# An antibody Fv against an HTH cro/C1-type domain

The starting design was an antibody Fv that sat across several helices and a connecting loop of its target, an HTH cro/C1-type domain-containing protein from Gammaproteobacteria.

Target sequence: MKGFFPVQCTTTLHKIGLLVKEARLRLSIRQVDLAEQADISLRAVRHIEAGNAEGVSLRDFMMALFTLGITDRVFQSLNEDPAFTSRFLDTAGDKRVRLPKSRSEDF

Starting design: VH: EVQLVQSGAEVKKPGASVKVSCKASGFVVLMQRLHWVRQRPGQGLEWIGWIRFANGKAMFDPKFQGKARITVDASISTAYLELSRLRSDDTAVYYCSREPGGYWGQGTLVTVSS VL: AVVMTQTPLSLPVTLGQPASISCKSSQSLLDDDGNSMLNWFQQRPGQSPKRLIYLDKYRDSGVPDRFSGSGSGTDFTLKISRVEAEDLGVYYCWQQLHNPYTFGQGTKLEIK

This is the structural model for those sequences.
């Protein structure tokens, strides 16, 4: 462990880890299969699912969520916040910021 | 609400080739594997192989090596199964399937007859 | 290749009665996480297969609770507590641990 990490952050990562594990099991694949499909290390998968993801890069974390199709489920508040659905997209003037869809795959 | 829609039935002569398509509609998770499975008349299911949309990585049952090719066009969310040097015992319904939720295409009947 | 043996191959039943289908693997299907990499599928006449049970014991979304799975790494059972007319068709087990991935032969559930 490098430095202080608040218990609330650990609790949040644990909850996300449970969602990741649930989604992987519904896919009926092993942790090694998720690592291969997400192009991340097995160690990263194991840390994420165990809720011990403090040291996992954001890229690896997002690749796991994307591969499982649960990014929107985990970050649901982003899709519901008016700042991110209207003002943010309009002020950028870049339609590439617009999310391709808000639905994730149902598990 | 992922749907897998396959191309229509095909009738081929022995020695010909066929290319079956499987288009995913709705949200497509490019990193996940898409499987091809066949069912010969009156018989059970046989796994052919899988492919990933994102990078075209594939794995096959060795008995289909050289017989089957699986390819993808990620820009239109479509996978293809190509069968070469068709024989009468290649007559079957060919299914595509995605692992999450057990989604299956409607099947494509390929008939090989003289 | 891993051989998946289903018994019986044909199972005549009376509506409202229980049914039990066995699937035996020639090799263990346990992964490193302790899950059995065995799924159960139903194929009604003229339809595509539909997943019922994943990883031996978990019921898929929308599957009635009269369906249940259990197993021990090599020996697996699908149970239907009370057979209904919509349950008629062929049931398959499918292992996804050892390449090539293999199905059982199928068990046809039909009215006696």
């Amino acid at each position: 462990m490098k430095g202080f990490f608040p218990v609330q952050c650990t609790t949040t990562l644990h909850k996300i880890g449970l969602l990741v594990k649930e989604a992987r099991l519904r896919l009926s694949i092993r942790q090694v299969d998720l690592a291969e499909q997400a192009d991340i290390s097995l160690r990263a998968v194991r840390h994420i699912e165990a809720g011990n993801a403090e040291g996992v890069s954001l890229r690896d974390f997002m690749m796991a969520l994307f591969t499982l199709g649960i990014t929107d489920r985990v970050f649901q508040s982003l899709n519901e916040d008016p700042a991110f659905t209207s003002r943010f997209l309009d002020t950028a003037g870049d339609k590439r910021v617009r999310l391709p869809k808000s639905r994730s795959e149902d598990f | 609400e992922v749907q897998l829609v396959q191309s229509g039935a095909e009738v081929k002569k022995p020695g010909a080739s066929v290319k079956v398509s499987c288009k995913a509609s709705g949200f497509v998770v490019l990193m996940q594997r898409l499987h091809w499975v066949r069912q010969r008349p009156g018989q059970g299911l046989e796994w052919i192989g899988w492919i990933r949309f994102a990078n075209g990585k594939a794995m096959f049952d060795p008995k289909f090596q050289g017989k089957a090719r699986i390819t993808v066009d990620a820009s239109i969310s479509t996978a293809y199964l190509e069968l070469s040097r068709l024989r009468s015992d290649d007559t079957a319904v060919y299914y595509c399937s995605r692992e999450p939720g057990g989604y299956w295409g409607q099947g494509t009947l390929v008939t090989v007859s003289s | 290749a891993v051989v998946m043996t289903q018994t019986p191959l044909s199972l005549p039943v009376t509506l409202g009665q229980p049914a039990s289908i066995s699937c035996k693997s020639s090799q263990s299907l346990l992964d490193d996480d302790g899950n059995s990499m065995l799924n159960w599928f139903q194929q009604r006449p003229g339809q595509s297969p539909k997943r019922l049970i994943y990883l031996d014991k978990y019921r898929d979304s929308g599957v009635p609770d009269r369906f249940s799975g259990s197993g021990s790494g090599t020996d697996f059972t699908l149970k239907i507590s009370r057979v209904e007319a919509e349950d008629l068709g062929v049931y398959y087990c499918w292992q996804q641990l050892h390449n090539p991935y293999t199905f059982g032969q199928g068990t046809k559930l039909e009215i006696k």

None of these antibodies was made or assayed; every structure and binding effect was predicted. Numbering ran sequentially along each chain.

The light chain covered target L25 through R30 and formed salt bridges to target K21 and R24. The heavy chain lay against target L27, F66 and T67 and offered positive side chains to target D33 and E36. This design was the first baseline.

## Light-chain N39D, Y54G and S61A

Light-chain N39D, Y54G and S61A together gave a large predicted loss. Light-chain N39 had hydrogen-bonded to target S28, Y54 had rested on target L25 and R26, and S61 had grazed that arginine. The variant could not be placed reliably, so the missing aromatic surface was only a plausible cause.

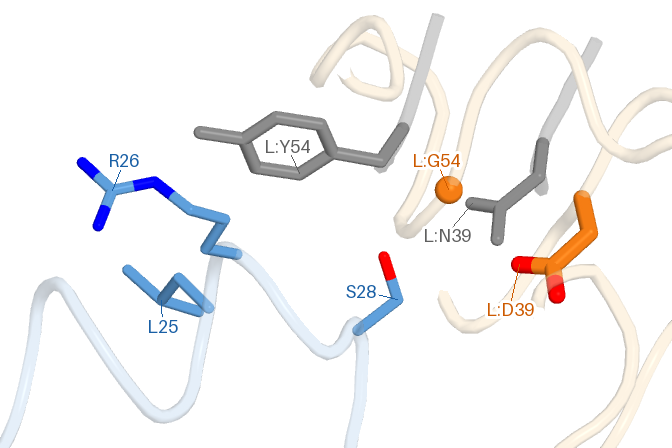
Light-chain Y54G and N39D are shown near target L25, R26 and S28, with old side chains gray, new ones orange and target residues blue. The close-ups each come from a single predicted structure, whose polar contacts are dashed; the text goes by what most predictions agree on, which may be fewer bonds.

## Heavy-chain F27L and light-chain D31F

With heavy-chain F27L and light-chain D31F, predicted binding was essentially unchanged, and the baseline stayed. The leucine gave up contact with target G69. The new phenylalanine kept target R30 and added L25, while light-chain M37 lost its contact with that arginine. Gains and losses may have cancelled.

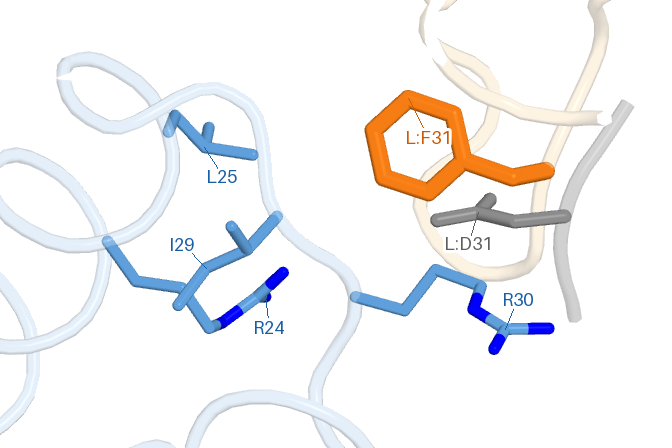
Light-chain D31F is shown with target R24, L25, I29 and R30.

## Heavy-chain K57H, light-chain D33Y and N35Y

Predicted affinity decreased with heavy-chain K57H plus light-chain D33Y and N35Y. The first tyrosine hydrogen-bonded to target Q31 and R46, and the second lay against target K21 and L25. These contacts apparently could not repay the lost salt bridges, from heavy-chain K57 to target E36 and from light-chain D33 to target K21 and R24.

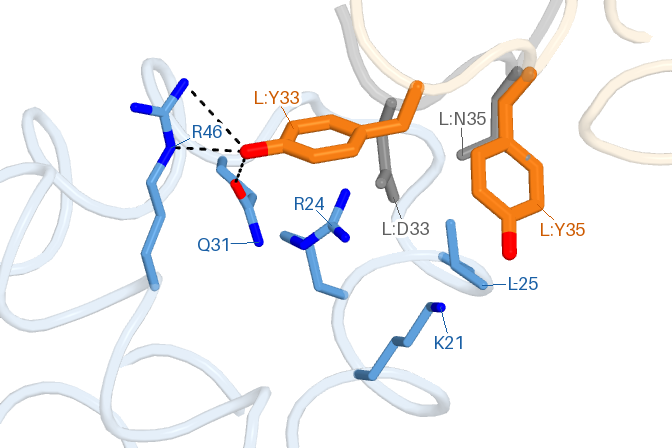
Light-chain D33Y and N35Y appear beside target K21, R24, L25, Q31 and R46.

## Heavy-chain F27V and P100R, light-chain Y54S

Heavy-chain F27V and P100R with light-chain Y54S were expected to hurt badly. The original residues had covered target G69, L27 and the L25–R26 pair, respectively. No dependable binding arrangement emerged, leaving the cause open, though an arginine might have been hard to fit where a compact proline had been.

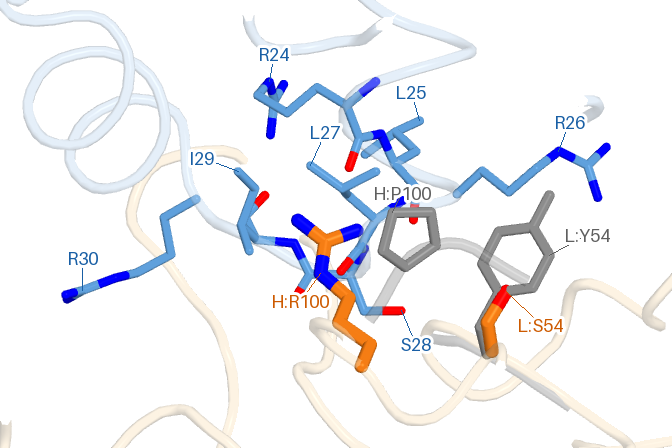
Heavy-chain P100R and light-chain Y54S are overlaid on the earlier design's pose, beside target R24 through R30.

## Heavy-chain P100T and light-chain Y54V

Pairing heavy-chain P100T with light-chain Y54V sharply reduced predicted binding. Both original rings had rested on the target's L25–L27 stretch, and without them the antibody's placement was uncertain. Valine was hydrophobic, but perhaps too short to stand in for tyrosine.

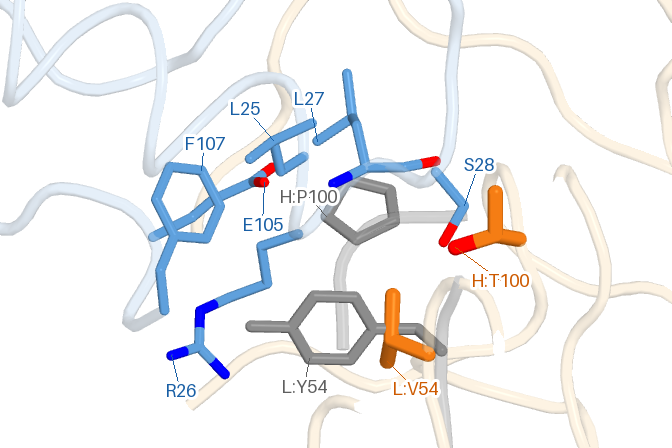
Heavy-chain P100T and light-chain Y54V are drawn near target L25 through S28.

## Heavy-chain R52L and light-chain D33E

Heavy-chain R52L with light-chain D33E produced a predicted gain and became the baseline. The leucine kept contact with target Q37 but surrendered arginine's salt bridge to target E36 and its hydrogen bonds to the target backbone. The glutamate paired with target R24, no longer K21, and reached target Q31, though it approached the like-charged E49.

The antibody also shifted, letting heavy-chain R33 and the backbone of heavy-chain M31 hydrogen-bond to target Q37. That reseating may have outweighed the losses, but neither substitution could be credited alone.

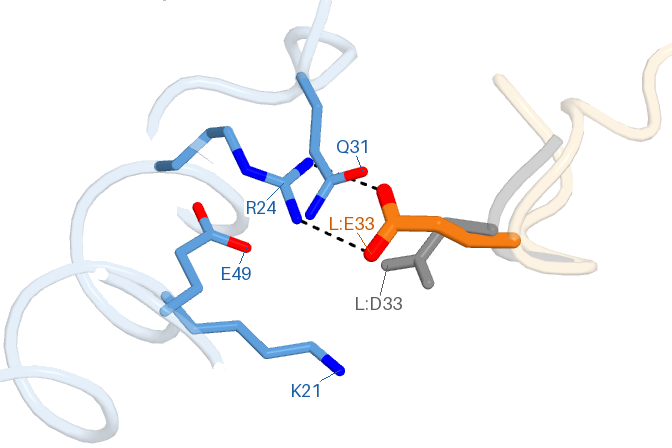
Light-chain D33E is shown among target K21, R24, Q31 and E49.

## Heavy-chain Q32W and W50N, light-chain S61W

On this baseline, heavy-chain Q32W and W50N with light-chain S61W caused a steep predicted loss. Heavy-chain Q32 had hydrogen-bonded to the backbone of target T67, whereas tryptophan found no lasting contact, perhaps because of its bulk. The other two positions had been marginal. The antibody moved, and heavy-chain R33 lost its salt bridge to target D33.

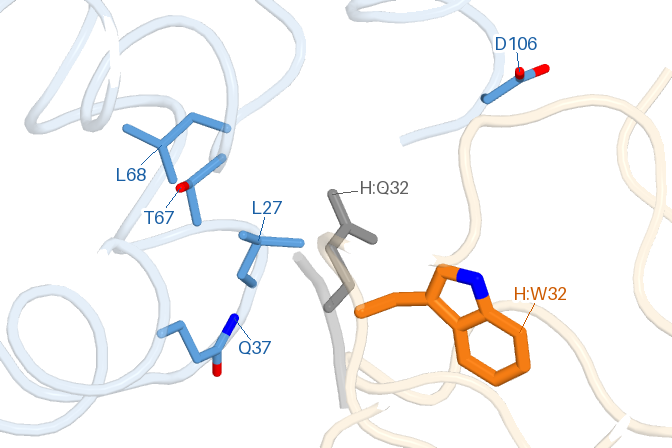
Heavy-chain Q32W appears with target L27, Q37, T67 and L68.

## Light-chain D31P and S61N

Light-chain D31P and S61N were expected to hurt. Locally, little looked amiss: proline retained contact with target R30, and asparagine added a hydrogen bond to target R26. But the complex shifted, breaking the salt bridges from light-chain D32 and E33 to target R46 and R24. Proline's constrained backbone may have redirected this acidic loop.

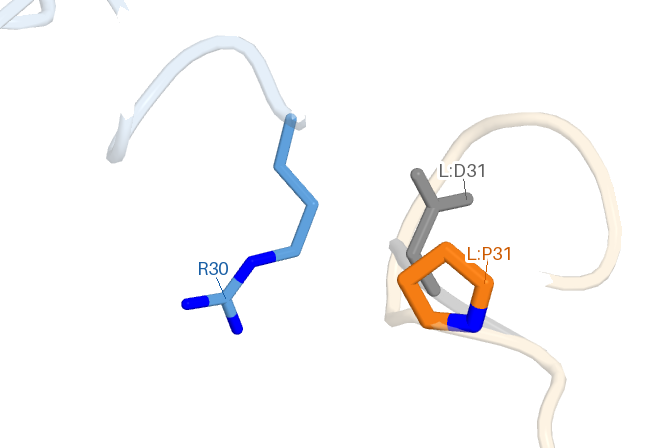
Light-chain D31P is drawn beside target R30.

## Heavy-chain Q32H, P100G and G102D

Predicted affinity increased with heavy-chain Q32H, P100G and G102D, and all three joined the baseline. Histidine kept the hydrogen bond to the target T67 backbone and added contact with target L27. Glycine traded proline's packing for a backbone-to-backbone hydrogen bond with that same leucine, while the aspartate only skimmed the target.

Heavy-chain E99 also gained a hydrogen bond to target Q37, although heavy-chain R33 lost its salt bridge to target E36. Unlike proline, glycine offered flexibility and a backbone NH, which plausibly helped, but its effect was not isolated.

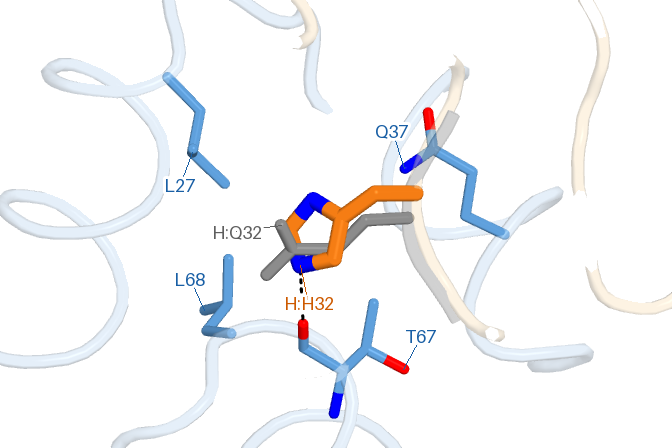
Heavy-chain Q32H is shown with target L27, Q37, T67 and L68.

## Heavy-chain V28P and R33N, light-chain D32E

Heavy-chain V28P and R33N with light-chain D32E left predicted binding about level and were not kept. Proline extended its position's contact from target F66 to T67 and G69. Asparagine preserved the hydrogen bond to target Q37 but not the salt bridge to target D33, and glutamate still paired with target R46. Extra packing may have offset weaker charge pairing.

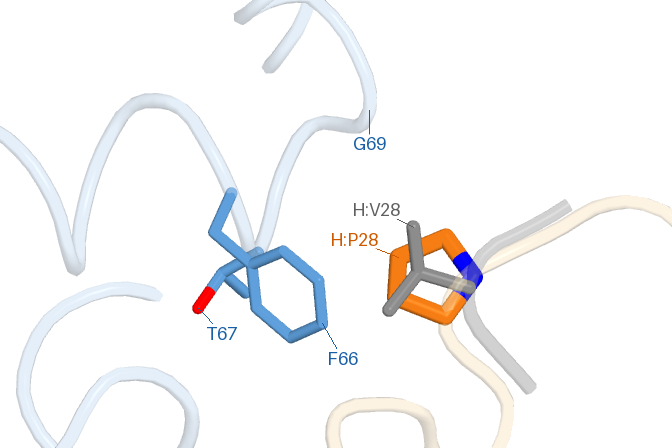
Heavy-chain V28P appears beside target F66, T67 and G69.

## Heavy-chain G100Y, light-chain Y54S and S61W

A large predicted loss followed heavy-chain G100Y with light-chain Y54S and S61W. The variant had no trustworthy placement to inspect. Possibly the new tyrosine crowded the backbone contact with target L27, while serine left target L25 and R26 uncovered.

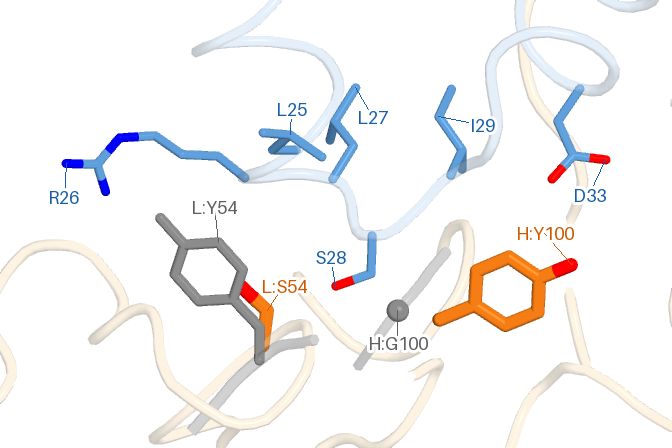
Heavy-chain G100Y and light-chain Y54S are drawn with target L25 through I29 and D33.

## Heavy-chain V28S and light-chain Y58N

Heavy-chain V28S and light-chain Y58N made little difference to predicted affinity, so the baseline held. Serine met target F66 as valine had, and light-chain position 58 had no persistent target contact either way. Both positions seemed tolerant.

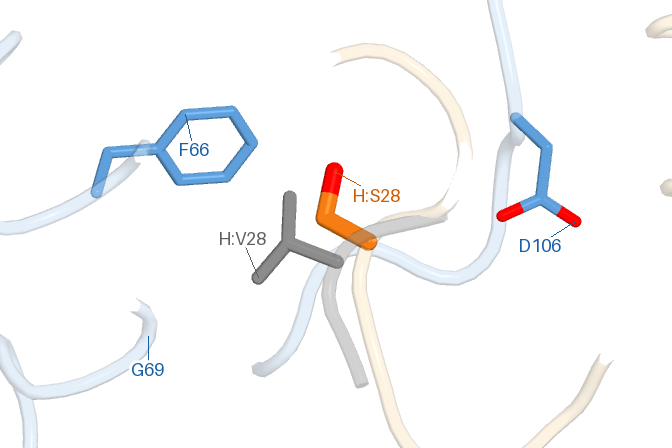
Heavy-chain V28S is shown near target F66, G69 and D106.

## Heavy-chain M31L, light-chain L55D and S61A

Combining heavy-chain M31L with light-chain L55D and S61A greatly reduced predicted binding. The new leucine retained target Q37 and F66 but lost T67. Light-chain L55 had nestled against target L25 and S28, whereas aspartate scarcely reached L25, and the alanine lost only a glancing contact. Placing a charge beside a hydrophobic side chain was one likely cost.

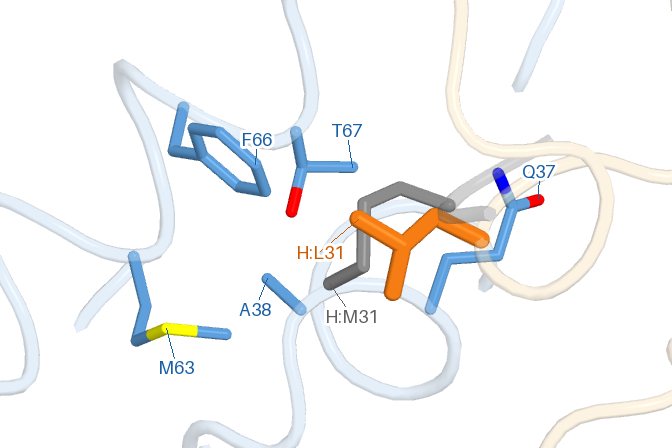
Heavy-chain M31L appears among target Q37, A38, M63, F66 and T67.

## Heavy-chain E99L and G100S

The variant with heavy-chain E99L and G100S showed a predicted loss. Leucine kept target L27 but lacked glutamate's contact with target I29 and hydrogen bond to Q37. Serine still bonded to the target L27 backbone, though no longer backbone to backbone. Heavy-chain M31 also lost its bond to target Q37, suggesting a wider disturbance that new contacts from heavy-chain R33 did not repair.

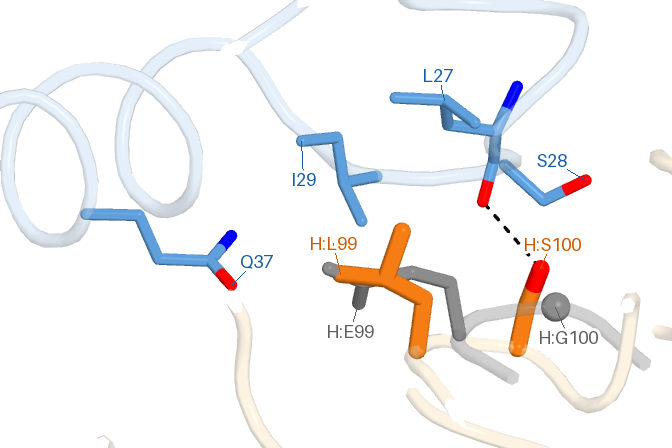
Heavy-chain E99L and G100S are shown with target L27, S28, I29 and Q37.

## Heavy-chain L52Y and G100D, light-chain N35T

Heavy-chain L52Y and G100D with light-chain N35T were expected to hurt substantially. Tyrosine added a hydrogen bond to the target Q37 backbone, aspartate added one to target S28, and threonine lost a faint contact. However, glycine's backbone bond to target L27 disappeared, and heavy-chain E99 left target I29. The loop's fit seemingly mattered more than extra hydrogen bonds.

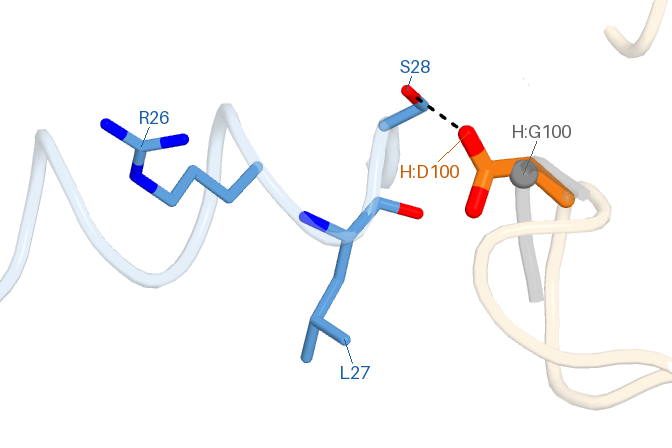
Heavy-chain G100D is drawn beside target R26, L27 and S28.

## Light-chain D32S, L55I and S61F

Predicted binding was roughly unchanged by light-chain D32S, L55I and S61F, which were not carried forward. Serine replaced the salt bridge to target R46 with a hydrogen bond, and phenylalanine only brushed target R26. Isoleucine kept target S28 but lost L25, so that particular contact appeared dispensable with a hydrophobic replacement.

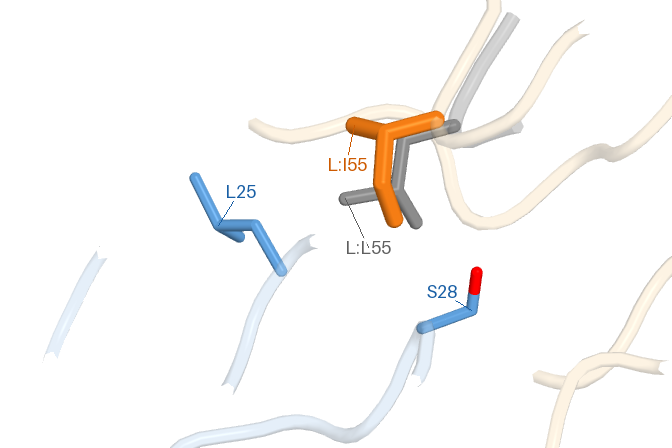
Light-chain L55I appears with target L25 and S28.

## Heavy-chain G100A, light-chain D31E and L97P

With heavy-chain G100A and light-chain D31E and L97P, predicted affinity decreased. Alanine lost the backbone bond to target L27, and light-chain N39 lost its bond to target S28. Glutamate stayed against target R30, but proline hardly reached it. Even a methyl group may have crowded heavy-chain position 100, though removing the leucine could also have contributed.

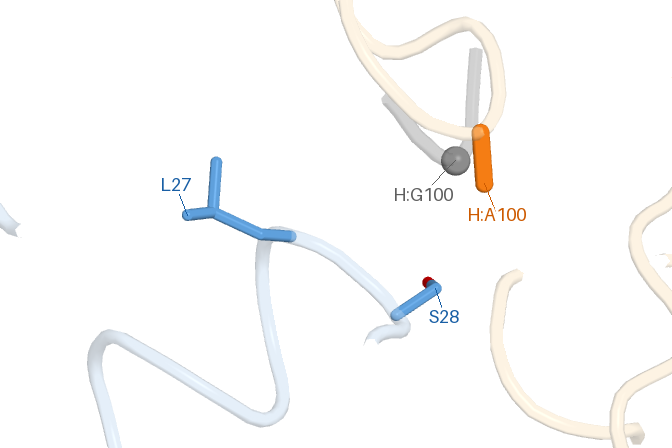
Heavy-chain G100A is shown beside target L27 and S28.

## Heavy-chain L52V, light-chain N39D and Y54S

Heavy-chain L52V with light-chain N39D and Y54S brought a large predicted loss. Valine fell short of target Q37, while aspartate preserved the hydrogen bond to target S28. Serine made only glancing contacts where tyrosine had covered target L25 and R26. Lost packing was a likely explanation, alongside a broken salt bridge between light-chain E33 and target K21.

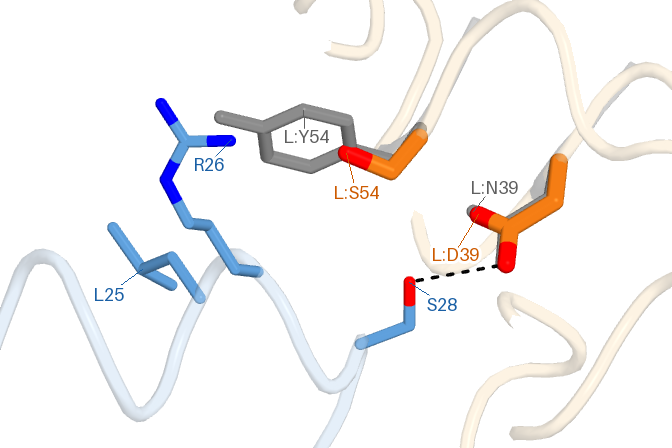
Light-chain Y54S and N39D are drawn with target L25, R26 and S28.

## Heavy-chain Q32H, R52L, P100G and G102D with light-chain D33E

The best design carried heavy-chain Q32H, R52L, P100G and G102D with light-chain D33E. Its predicted binding was greatly improved over the start, and its interface was modelled with confidence.

Final design: VH: EVQLVQSGAEVKKPGASVKVSCKASGFVVLMHRLHWVRQRPGQGLEWIGWILFANGKAMFDPKFQGKARITVDASISTAYLELSRLRSDDTAVYYCSREGGDYWGQGTLVTVSS VL: AVVMTQTPLSLPVTLGQPASISCKSSQSLLDDEGNSMLNWFQQRPGQSPKRLIYLDKYRDSGVPDRFSGSGSGTDFTLKISRVEAEDLGVYYCWQQLHNPYTFGQGTKLEIK

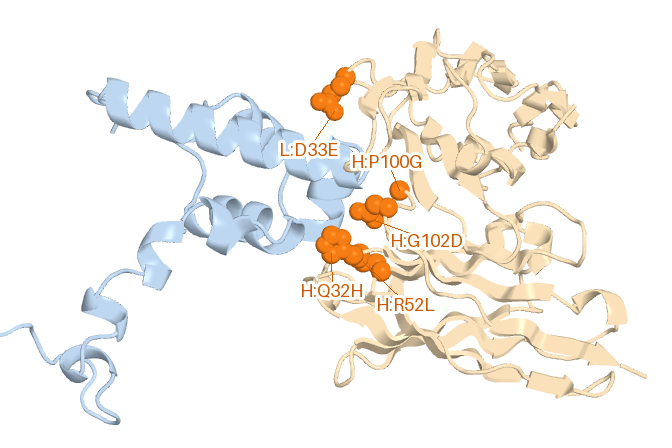
The whole final complex is shown with the target pale blue, the binder pale orange and side chains that differ from the start as orange spheres.

## What the predictions favored

Substitutions always came in groups, so each preference was an inference. The predictions favored a close fit around target L25 through R30: aromatic light-chain Y54, a hydrophobic side chain at light-chain 55, hydrogen bonds from light-chain N39 and R51 to target S28, and light-chain M37 and L97 against target R30. At target L27, they favored glycine at heavy-chain 100, bonding through its backbone.

Around target Q37, they favored hydrogen bonds from heavy-chain E99, R33 and the M31 backbone, with leucine at heavy-chain 52. Heavy-chain 32 suited a moderately sized hydrogen-bonding residue, such as histidine, facing the target T67 backbone. An acid at light-chain 33 complemented target K21 and R24, as heavy-chain K57 complemented target E36.

Above all, the predictions argued against shrinking light-chain Y54, a framework residue whose replacement always accompanied a large predicted loss. They also disfavored variants that replaced heavy-chain G100, put tryptophan at heavy-chain 32, placed aspartate at light-chain 55 or introduced proline at light-chain 31.